The target is a DUF1659 domain-containing protein from a Bacillota bacterium.

Target sequence: MPVTKVALDSRLQVRYQTGVNEQGDPVYSTRNLGSVRADSDDQSLWTVAAVIAGLQQLPVAEVRRVDYAVLTETP

Starting antibody Fv, numbered sequentially along each chain: VH: EVQLQQSGPELVKPGASVKMSCKASGYTFTFFFMHWVKQKPGQGLEWIGYIFVLFDATKYNEKFKGKATLTSDKSSSTAYMELSSLASEDSAVYYCARGWLLSTFDYWGQGTLVTVSA VL: NIMMTQSPSSLAVSAGEKVTMSCKSSQSLTDDDADDADLAWYQQKPGQSPKLLIYWASTRFSGVPDRFTGSGSGTDFTLTISSVQAEDLAVYYCHQSFFGDTFGGGTKLEIK

A model of the two together, with the target as the first chain:
């Protein structure tokens, strides 16, 4: 049974430190920046995240790209 | 101060096209998304699409693919939306809105009224 | 598409009363790893453009009075106005940005 992969929108996220716990370890939060096209290149998404994080003065530890897809039967 | 100034109302015939503008001031135009939103008279809001000006990267609501075309001019800090093949259901106010945090619309233009009449 | 359902469609209250309104999504607006939902609330007064009130479900935008409170997670979200004032006459829209962008149908608030 052949199947087709249909890409959905990707999500762009940043992870940043919000504090420290009782043991002195960093505590992180993940913020969703929003939905982007699945065919966006990684360098462009990095630049978008950097611009947004810079405008918000976020101490970014990580930029994430989350890709989604649906698998369906080929007719 | 951030301002989005939209072009004036349009009265057009079915089948025609219209291109409206949204001039941005008070911020770095290329660092933000510009979104477009439709509101038919007395009705709710419907998202059309966005353009990220730095890369001219666009994304459309599937309902508006082939209907709306989003462009920008960095030198004049102006975003544009063209609507093609106009029909009565396209009569609405069209807003531009700045995307803070990508899809958080913190500043809105005053709207452009499009009326499609035979 | 993520569907957004707002209720009630309209309500009327006296000034000073507490108001709550509901917004429900057809699927979760929060990733497993993310702390906040991709849910915003907008206020549109008669004859005006919409204005941002709340983003990330519960974060108040700058300059928004503290009588406006957003809450909820997953698929169920609430906007609360703790003591309604005359200038709060508006239609309130929720908006999701998890997959694409979808507005709810709006809740019209009237002051008796």
């Amino acid at each position: 049974m052949p199947v087709t992969k249909v890409a959905l929108d990707s999500r762009l996220q940043v992870r940043y430190q919000t504090g420290v716990n009782e043991q002195g370890d960093p505590v992180y939060s993940t913020r969703n920046l929003g939905s982007v096209r699945a065919d966006s290149d990684d360098q462009s998404l990095w630049t978008v995240a950097a611009v947004i994080a810079g405008l918000q003065q976020l101490p970014v530890a990580e930029v994430r790209r989350v890709d989604y897809a649906v698998l369906t039967e080929t007719p | 101060e951030v301002q989005l100034q939209q072009s004036g109302p349009e009265l057009v015939k079915p089948g025609a096209s219209v291109k409206m503008s949204c001039k941005a001031s008070g911020y770095t135009f290329t660092f933000f998304f510009m979104h477009w939103v439709k509101q038919k008279p007395g009705q709710g809001l419907e998202w059309i699409g966005y353009i990220f000006v730095l890369f001219d990267a666009t994304k459309y609501n599937e309902k508006f693919k082939g209907k709306a075309t989003l462009t920008s001019d960095k030198s004049s800090s102006t975003a544009y939306m063209e609507l093609s093949s106009l029909a009565s259901e396209d009569s609405a106010v069209y807003y531009c809105a700045r995307g803070w945090l990508l899809s958080t619309f913190d500043y809105w233009g005053q709207g452009t009224l499009v009326t499609v009449s035979a | 598409n993520i569907m957004m359902t707002q209720s009630p469609s309209s309500l009327a209250v006296s000034a000073g009363e507490k108001v709550t309104m509901s917004c429900k999504s057809s699927q979760s607006l929060t990733d497993d790893d993310a702390d906040d939902a991709d849910l915003a609330w907008y206020q549109q007064k008669p004859g005006q453009s919409p204005k941002l009130l709340i983003y990330w479900a519960s974060t108040r935008f700058s300059g928004v009075p503290d009588r406006f409170t957003g809450s909820g997670s997953g698929t169920d979200f609430t906007l609360t106005i703790s003591s309604v004032q005359a200038e709060d006459l508006a239609v309130y829209y929720c908006h999701q940005s998890f997959f694409g962008d979808t507005f709810g149908g709006g809740t019209k608030l009237e002051i008796k």

All structures and binding effects described here are inferred by computation, not observed.

The first mutant combines heavy-chain p.Tyr50Lys and p.Leu102Phe. Tyr50 grazes target Ser35, Val36 and Arg37, while Leu102 rests against target Leu33 and Gly34. Taken together, the mutations are predicted to disfavor binding severely, and the starting design remains the baseline. The complex cannot be modelled reliably, so contacts offer no explanation and neither mutation can be singled out.

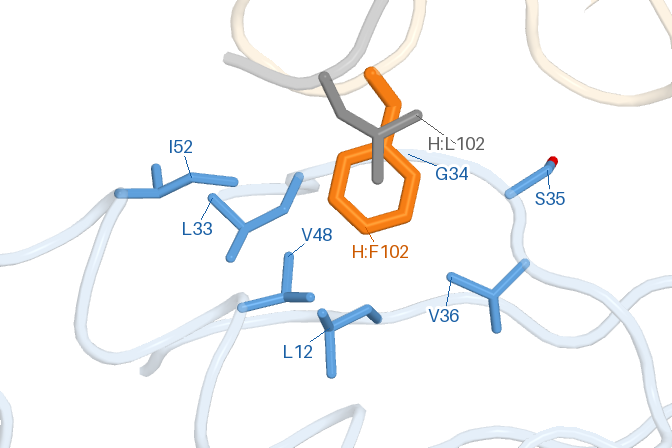
Heavy-chain p.Leu102Phe near target Leu33, Gly34 and Ile52, with the old side chain gray, the new one orange and target residues blue. These views use one predicted model apiece and draw its polar contacts as dashes; some don't hold up in repeat predictions, and the text doesn't count them.

Heavy-chain p.Phe31Asn and p.Phe32Tyr alter CDR-H1 residues lying against target Val51 and Leu55, respectively, while light-chain p.Gly100Thr replaces a glycine whose backbone hydrogen-bonds to target Asp9. This variant is predicted to bind more strongly and becomes the baseline. Asn31 and Tyr32 keep the helical contacts, Thr100 only brushes Asp9, and heavy-chain Tyr50 gains a hydrogen bond to the target Ser35 backbone. More polar side chains may suit the edge of the helical patch, but individual contributions are unresolved.

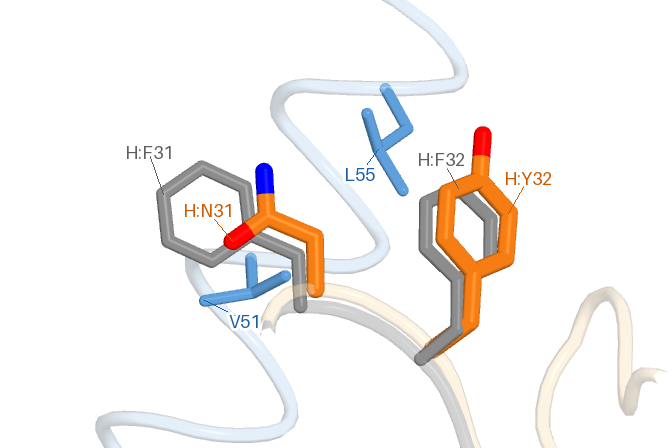
Heavy-chain p.Phe31Asn and p.Phe32Tyr beside target Val51 and Leu55.

Light-chain p.Phe99Thr removes a CDR-L3 ring that contacts target Asp9 and Tyr68. In terms of predicted binding, it is a step backward from the baseline. Thr99 hydrogen-bonds to Asp9 but no longer packs against Tyr68, suggesting that a small polar group cannot make up for the lost aromatic surface.

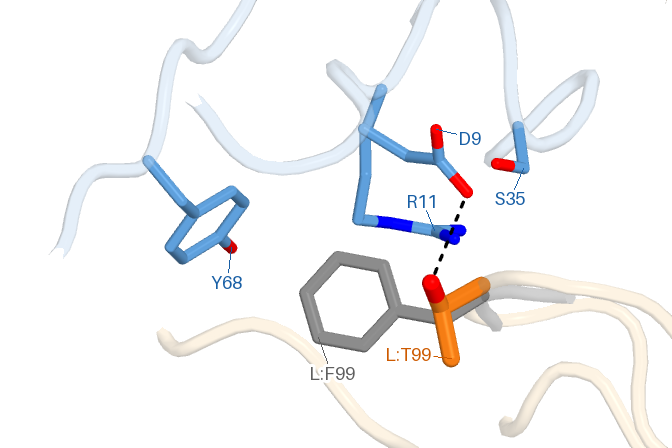
Light-chain p.Phe99Thr with target Asp9 and Tyr68.

Heavy-chain p.Tyr50Ala, p.Phe52Val and p.Thr58Ser all fall in CDR-H2. Tyr50 bonds to the target Ser35 backbone, Phe52 covers target Val48, and Thr58 skims target Arg37. Under these mutations, predicted affinity goes down. Ala50 has no stable contact and Val52 scarcely reaches Val48, although the Ser58 backbone bonds to Arg37. Shrinking both aromatic residues plausibly leaves this region underfilled.

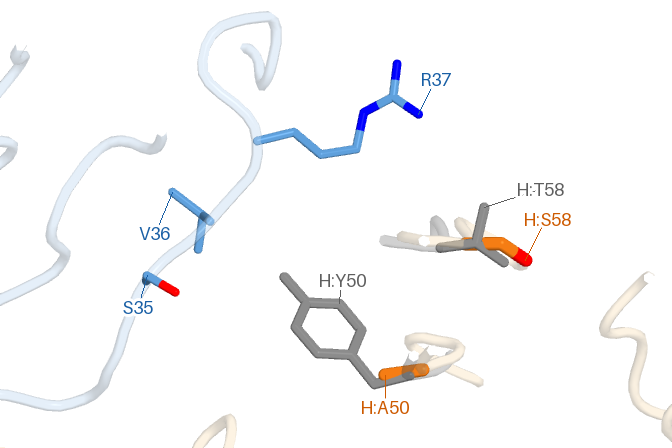
Heavy-chain p.Tyr50Ala and p.Thr58Ser near target Ser35, Val36 and Arg37.

Heavy-chain p.Lys59Gln neutralizes a lysine that forms a salt bridge with target Asp9, hydrogen-bonds to Ser35 and lies along Val36 and Arg37. Its predicted effect on binding, judged against the baseline, is a reduction. Gln59 hydrogen-bonds to Asp9 and still contacts Arg37, but the salt bridge and its bond to Ser35 disappear. Since this mutation stands alone, the lysine's charge and reach probably matter.

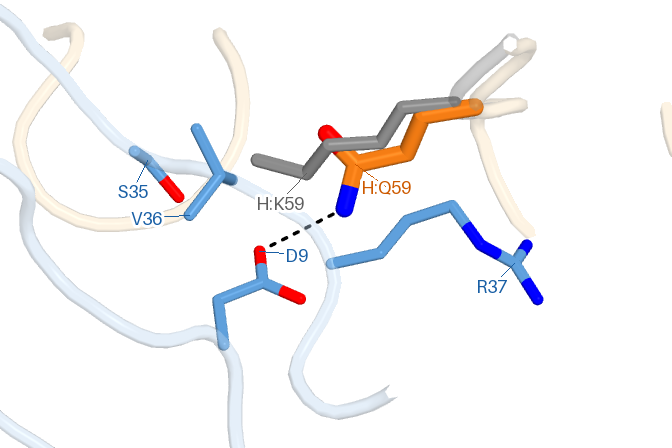
Heavy-chain p.Lys59Gln among target Asp9, Ser35, Val36 and Arg37.

The next mutant carries heavy-chain p.Leu54Arg and p.Leu101Glu with light-chain p.Asp38Glu. On the target, Leu54 grazes Thr47, Leu101 rests on Gln56, and Asp38 pairs with Arg11 and contacts Asn32. Collectively, the mutations are expected to disfavor binding. Glu38 keeps the salt bridge and adds a hydrogen bond to Asn32, whereas Arg54 and Glu101 make only glancing contacts. Placing charges beside the target's hydrophobic Val51, Leu33 and Ile52 may be the cost.

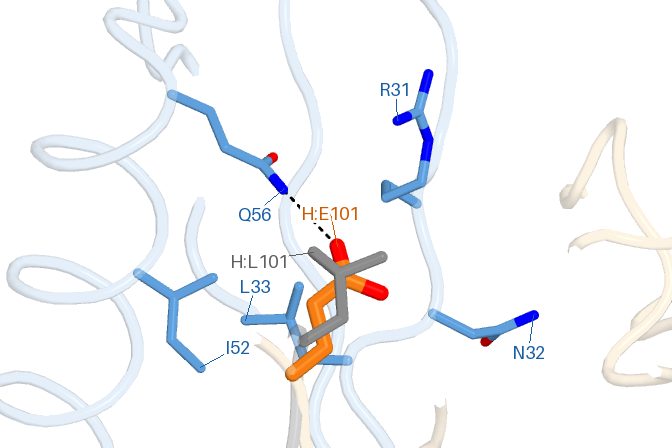
Heavy-chain p.Leu101Glu near target Leu33, Ile52 and Gln56.

Light-chain p.Asp33Gln and p.Asp38Tyr replace CDR-L1 aspartates that form salt bridges with target Arg64 and Arg11, respectively. The variant is predicted to bind far less strongly. No dependable bound arrangement emerges, so there are no new contacts to inspect. Lost charge complementarity and the bulk of tyrosine are both possible causes.

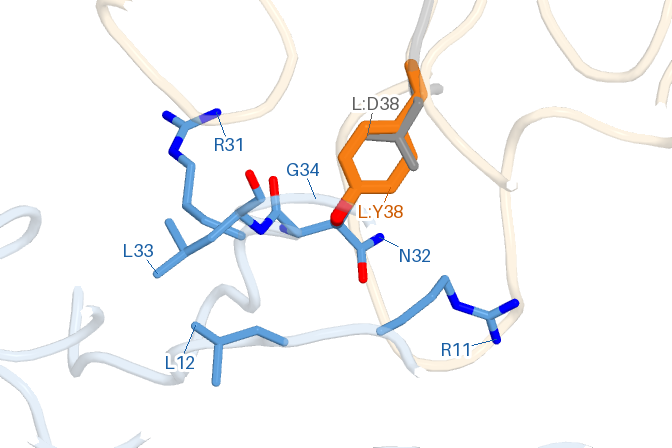
Light-chain p.Asp38Tyr near target Arg11 and Asn32.

Heavy-chain p.Tyr50Phe removes the hydroxyl from a residue that hydrogen-bonds to the target Ser35 backbone. In terms of predicted binding, this is neither a gain nor a loss, and the baseline stands. Phe50 merely brushes Ser35, so the hydrogen bond seems dispensable. Given the earlier lysine and alanine mutants, the ring may be the useful part.

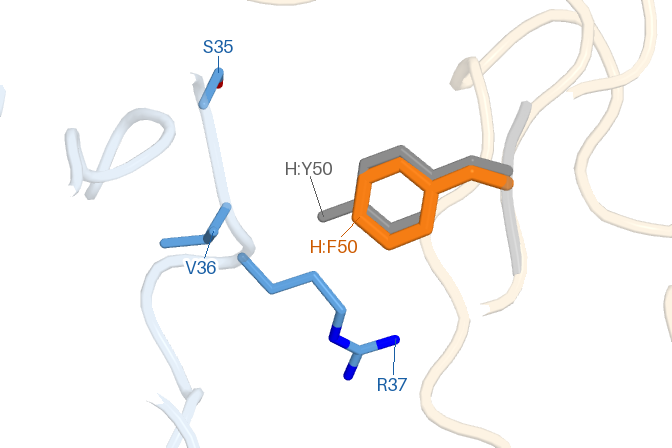
Heavy-chain p.Tyr50Phe beside target Ser35, Val36 and Arg37.

Heavy-chain p.Phe55Tyr is paired with p.Leu102Phe. Phe55 lies against the target helix at Ser44 and Thr47, and Leu102 against the strand at Leu33 and Gly34. Under this pair, predicted affinity holds steady, and neither mutation is kept. Tyr55 hydrogen-bonds to Thr47 but leaves Ser44, while Phe102 extends to Ser35, Val36 and Ile52. Phenylalanine can apparently fit at 102, which casts suspicion on p.Tyr50Lys in the first mutant, although the backgrounds differ.

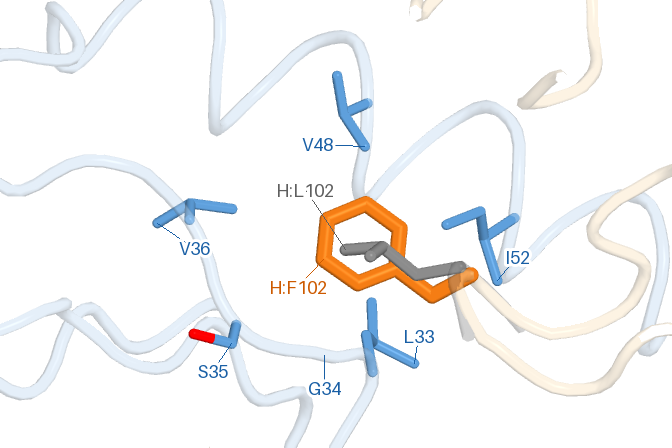
Heavy-chain p.Leu102Phe with target Leu33, Gly34, Ser35, Val36 and Ile52.

Heavy-chain p.Leu102Ile changes only the branching of the CDR-H3 side chain that contacts target Leu33 and Gly34. The predicted effect on binding is an improvement, and this mutant becomes the baseline. Ile102 keeps those contacts, reaches target Leu12 and forms a backbone-to-backbone hydrogen bond with Leu33. Beta-branched residues favor extended conformations, which may help the loop align with the target strand, even as heavy-chain Tyr50 and Leu101 loosen their contacts.

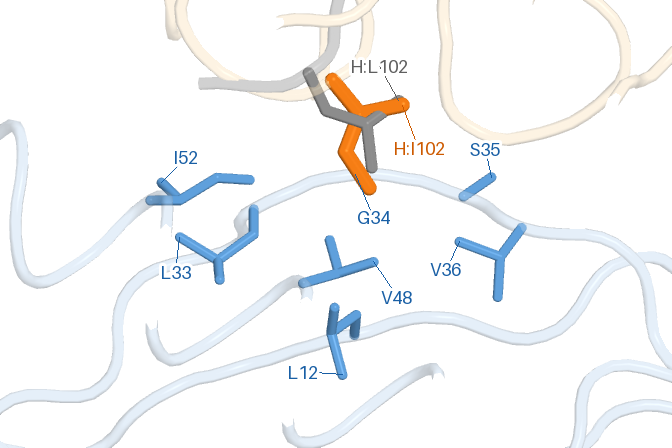
Heavy-chain p.Leu102Ile beside target Leu12, Leu33 and Gly34.

Heavy-chain p.Phe33Pro and p.Tyr50Leu are combined with light-chain p.Asp33Asn. Phe33 covers target Val48, Tyr50 now only skims target Ser35 through Arg37, and Asp33 pairs with target Arg64. Taken together, these mutations are predicted to disfavor binding. Pro33 and Leu50 make no lasting contact, and Asn33 retains just a light touch on Gln13, Thr30 and Arg64. The loss could reflect missing aromatic bulk, missing charge or a backbone constrained by proline.

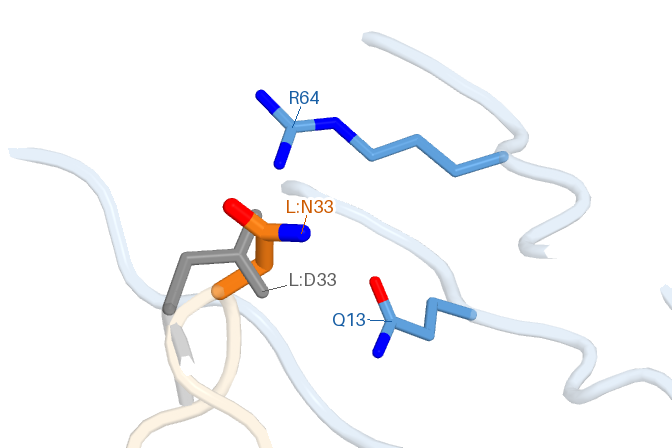
Light-chain p.Asp33Asn near target Gln13 and Arg64.

Heavy-chain p.Tyr50Ser accompanies light-chain p.Asp31Thr and p.Phe98Asp. Tyr50 lies loosely by target Ser35, and Asp31 forms a salt bridge with target Arg11 and hydrogen bonds with Gln13 and Tyr68. Phe98 contacts Arg11 and Tyr68, with its backbone bonded to Arg11 and Ser35. The variant is expected to bind less strongly. Ser50 disengages and Thr31 only grazes Tyr68. Asp98 gains a salt bridge to Arg11, but light-chain Asp38 loses its own, so the new carboxylate may simply displace an existing partner.

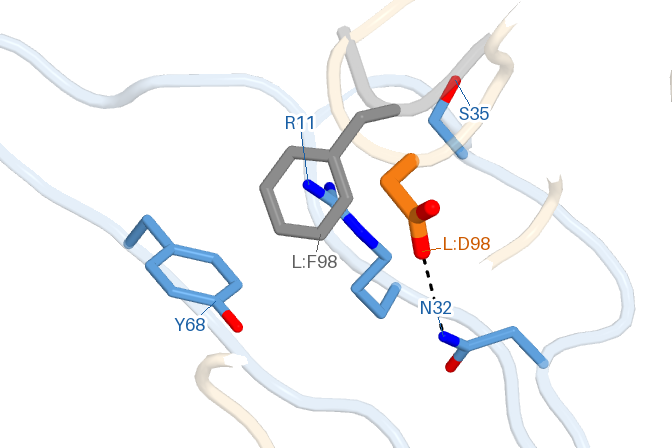
Light-chain p.Phe98Asp among target Arg11, Asn32, Ser35 and Tyr68.

Heavy-chain p.Phe33Tyr modifies the ring over target Val48, while light-chain p.Asp36Phe replaces an aspartate that pairs with target Arg31 and bonds through its backbone to Asn32. In terms of predicted binding, the pair is a step backward from the baseline. Tyr33 still covers Val48, and Phe36 keeps the backbone bond but trades the salt bridge for packing against Arg31. Either that trade or a hydroxyl near a hydrophobic surface could be responsible.

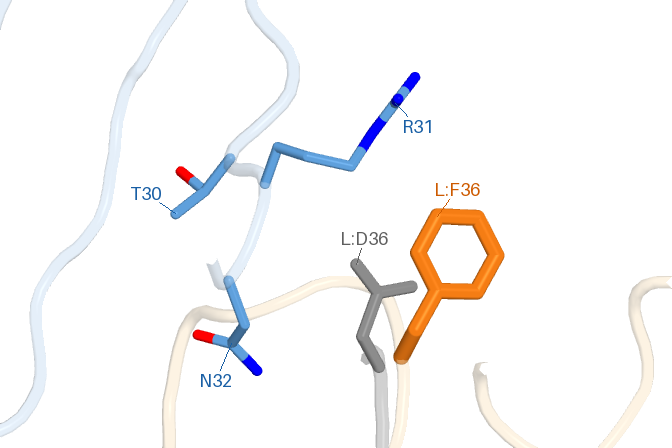
Light-chain p.Asp36Phe with target Arg31 and Asn32.

Heavy-chain p.Leu101Phe enlarges a residue in loose contact with target Asn32, Leu33, Ile52 and Gln56, and light-chain p.Asp36Lys reverses the charge paired with target Arg31. Under these mutations, predicted affinity holds steady, leaving the baseline unchanged. Phe101 settles against Arg31, Leu33, Ile52 and Gln56, while Lys36 lies along Arg31 without a salt bridge. Fuller packing may offset the lost ion pair, or that pair may contribute little.

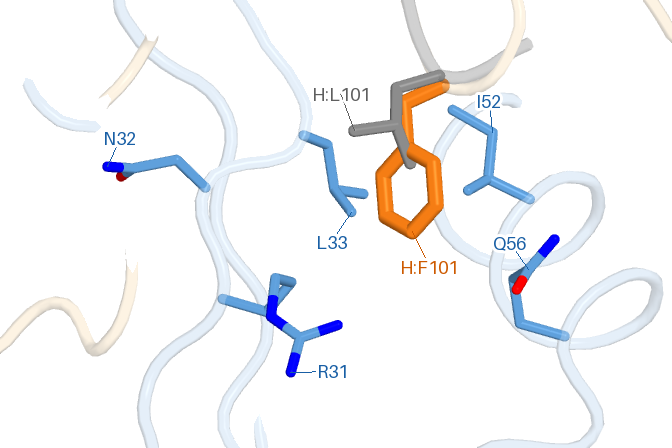
Heavy-chain p.Leu101Phe among target Arg31, Leu33, Ile52 and Gln56.

Heavy-chain p.Phe55Leu trims the residue against target Ser44 and Thr47, and light-chain p.Ala37Val enlarges one with no stable target contact. Their predicted effect on binding is an improvement, and both enter the baseline. Heavy-chain Leu55 retains the helical contacts, Val37 stays clear of the target, and heavy-chain Phe52 now also reaches target Val51. Leucine may let CDR-H2 settle better, or valine may steady CDR-L1, but the contacts do not decide between them.

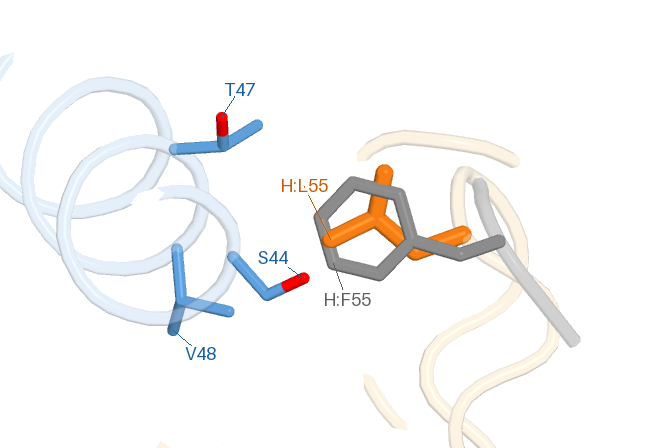
Heavy-chain p.Phe55Leu beside target Ser44, Thr47 and Val48.

Heavy-chain p.Gly99Ala adds a methyl group at a CDR-H3 position that makes no lasting contact with the target. Taken on its own, it is predicted to be binding-neutral and is not retained. Ala99 likewise stays out of the interface, suggesting that the loop accommodates the methyl without benefit.

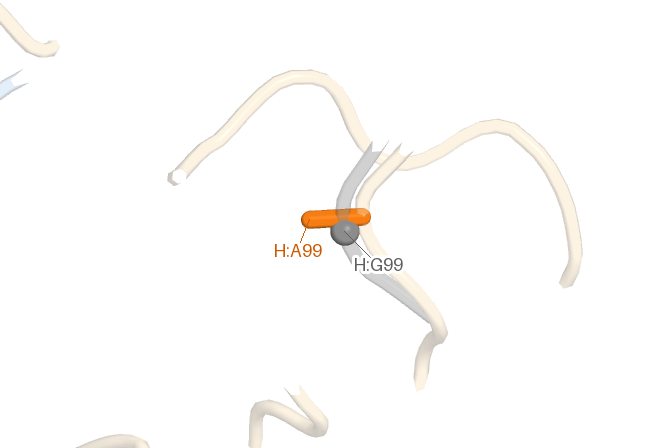
Heavy-chain p.Gly99Ala, with no target residue close enough to be drawn.

The best design overall carries heavy-chain p.Phe31Asn, p.Phe32Tyr, p.Phe55Leu and p.Leu102Ile with light-chain p.Ala37Val and p.Gly100Thr. It is predicted to bind far better than the starting design, and its interface is modelled with confidence.

Final sequence: VH: EVQLQQSGPELVKPGASVKMSCKASGYTFTNYFMHWVKQKPGQGLEWIGYIFVLLDATKYNEKFKGKATLTSDKSSSTAYMELSSLASEDSAVYYCARGWLISTFDYWGQGTLVTVSA VL: NIMMTQSPSSLAVSAGEKVTMSCKSSQSLTDDDADDVDLAWYQQKPGQSPKLLIYWASTRFSGVPDRFTGSGSGTDFTLTISSVQAEDLAVYYCHQSFFTDTFGGGTKLEIK

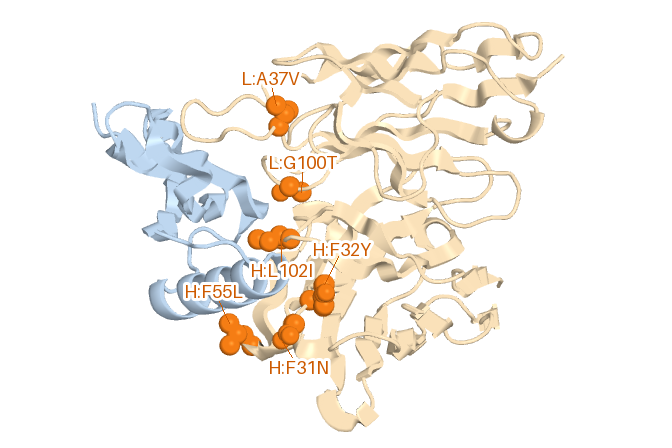
The final complex, with the target pale blue, the binder pale orange and side chains that differ from the start as orange spheres.

Against the target's helical surface, the predictions favor hydrophobic cover of Val48 and Val51 by heavy-chain Phe33 and Phe52, with heavy-chain Leu55 beside them and the more polar Asn31 and Tyr32 tolerated. Along the target strand at Leu33 and Gly34, they favor isoleucine at heavy-chain 102 and a hydrophobic residue at 101. Heavy-chain 50 seems to need an aromatic ring, with or without a hydroxyl, although its nonaromatic replacements are tested only in combination.

Around target Asp9 and Tyr68, the clearest predicted preferences are a positively charged lysine at heavy-chain 59 and an aromatic residue at light-chain 99, whose neighbor Phe98 also appears worth keeping. Target Arg11 is met by light-chain Asp31 and Asp38, and the predictions favor preserving this acidic loop, including Asp33, although Asp36 can be replaced in at least one combination. They weigh against shrinking the central aromatics, placing charges beside hydrophobic target residues, and giving up established packing or ion pairs merely to gain a new polar contact.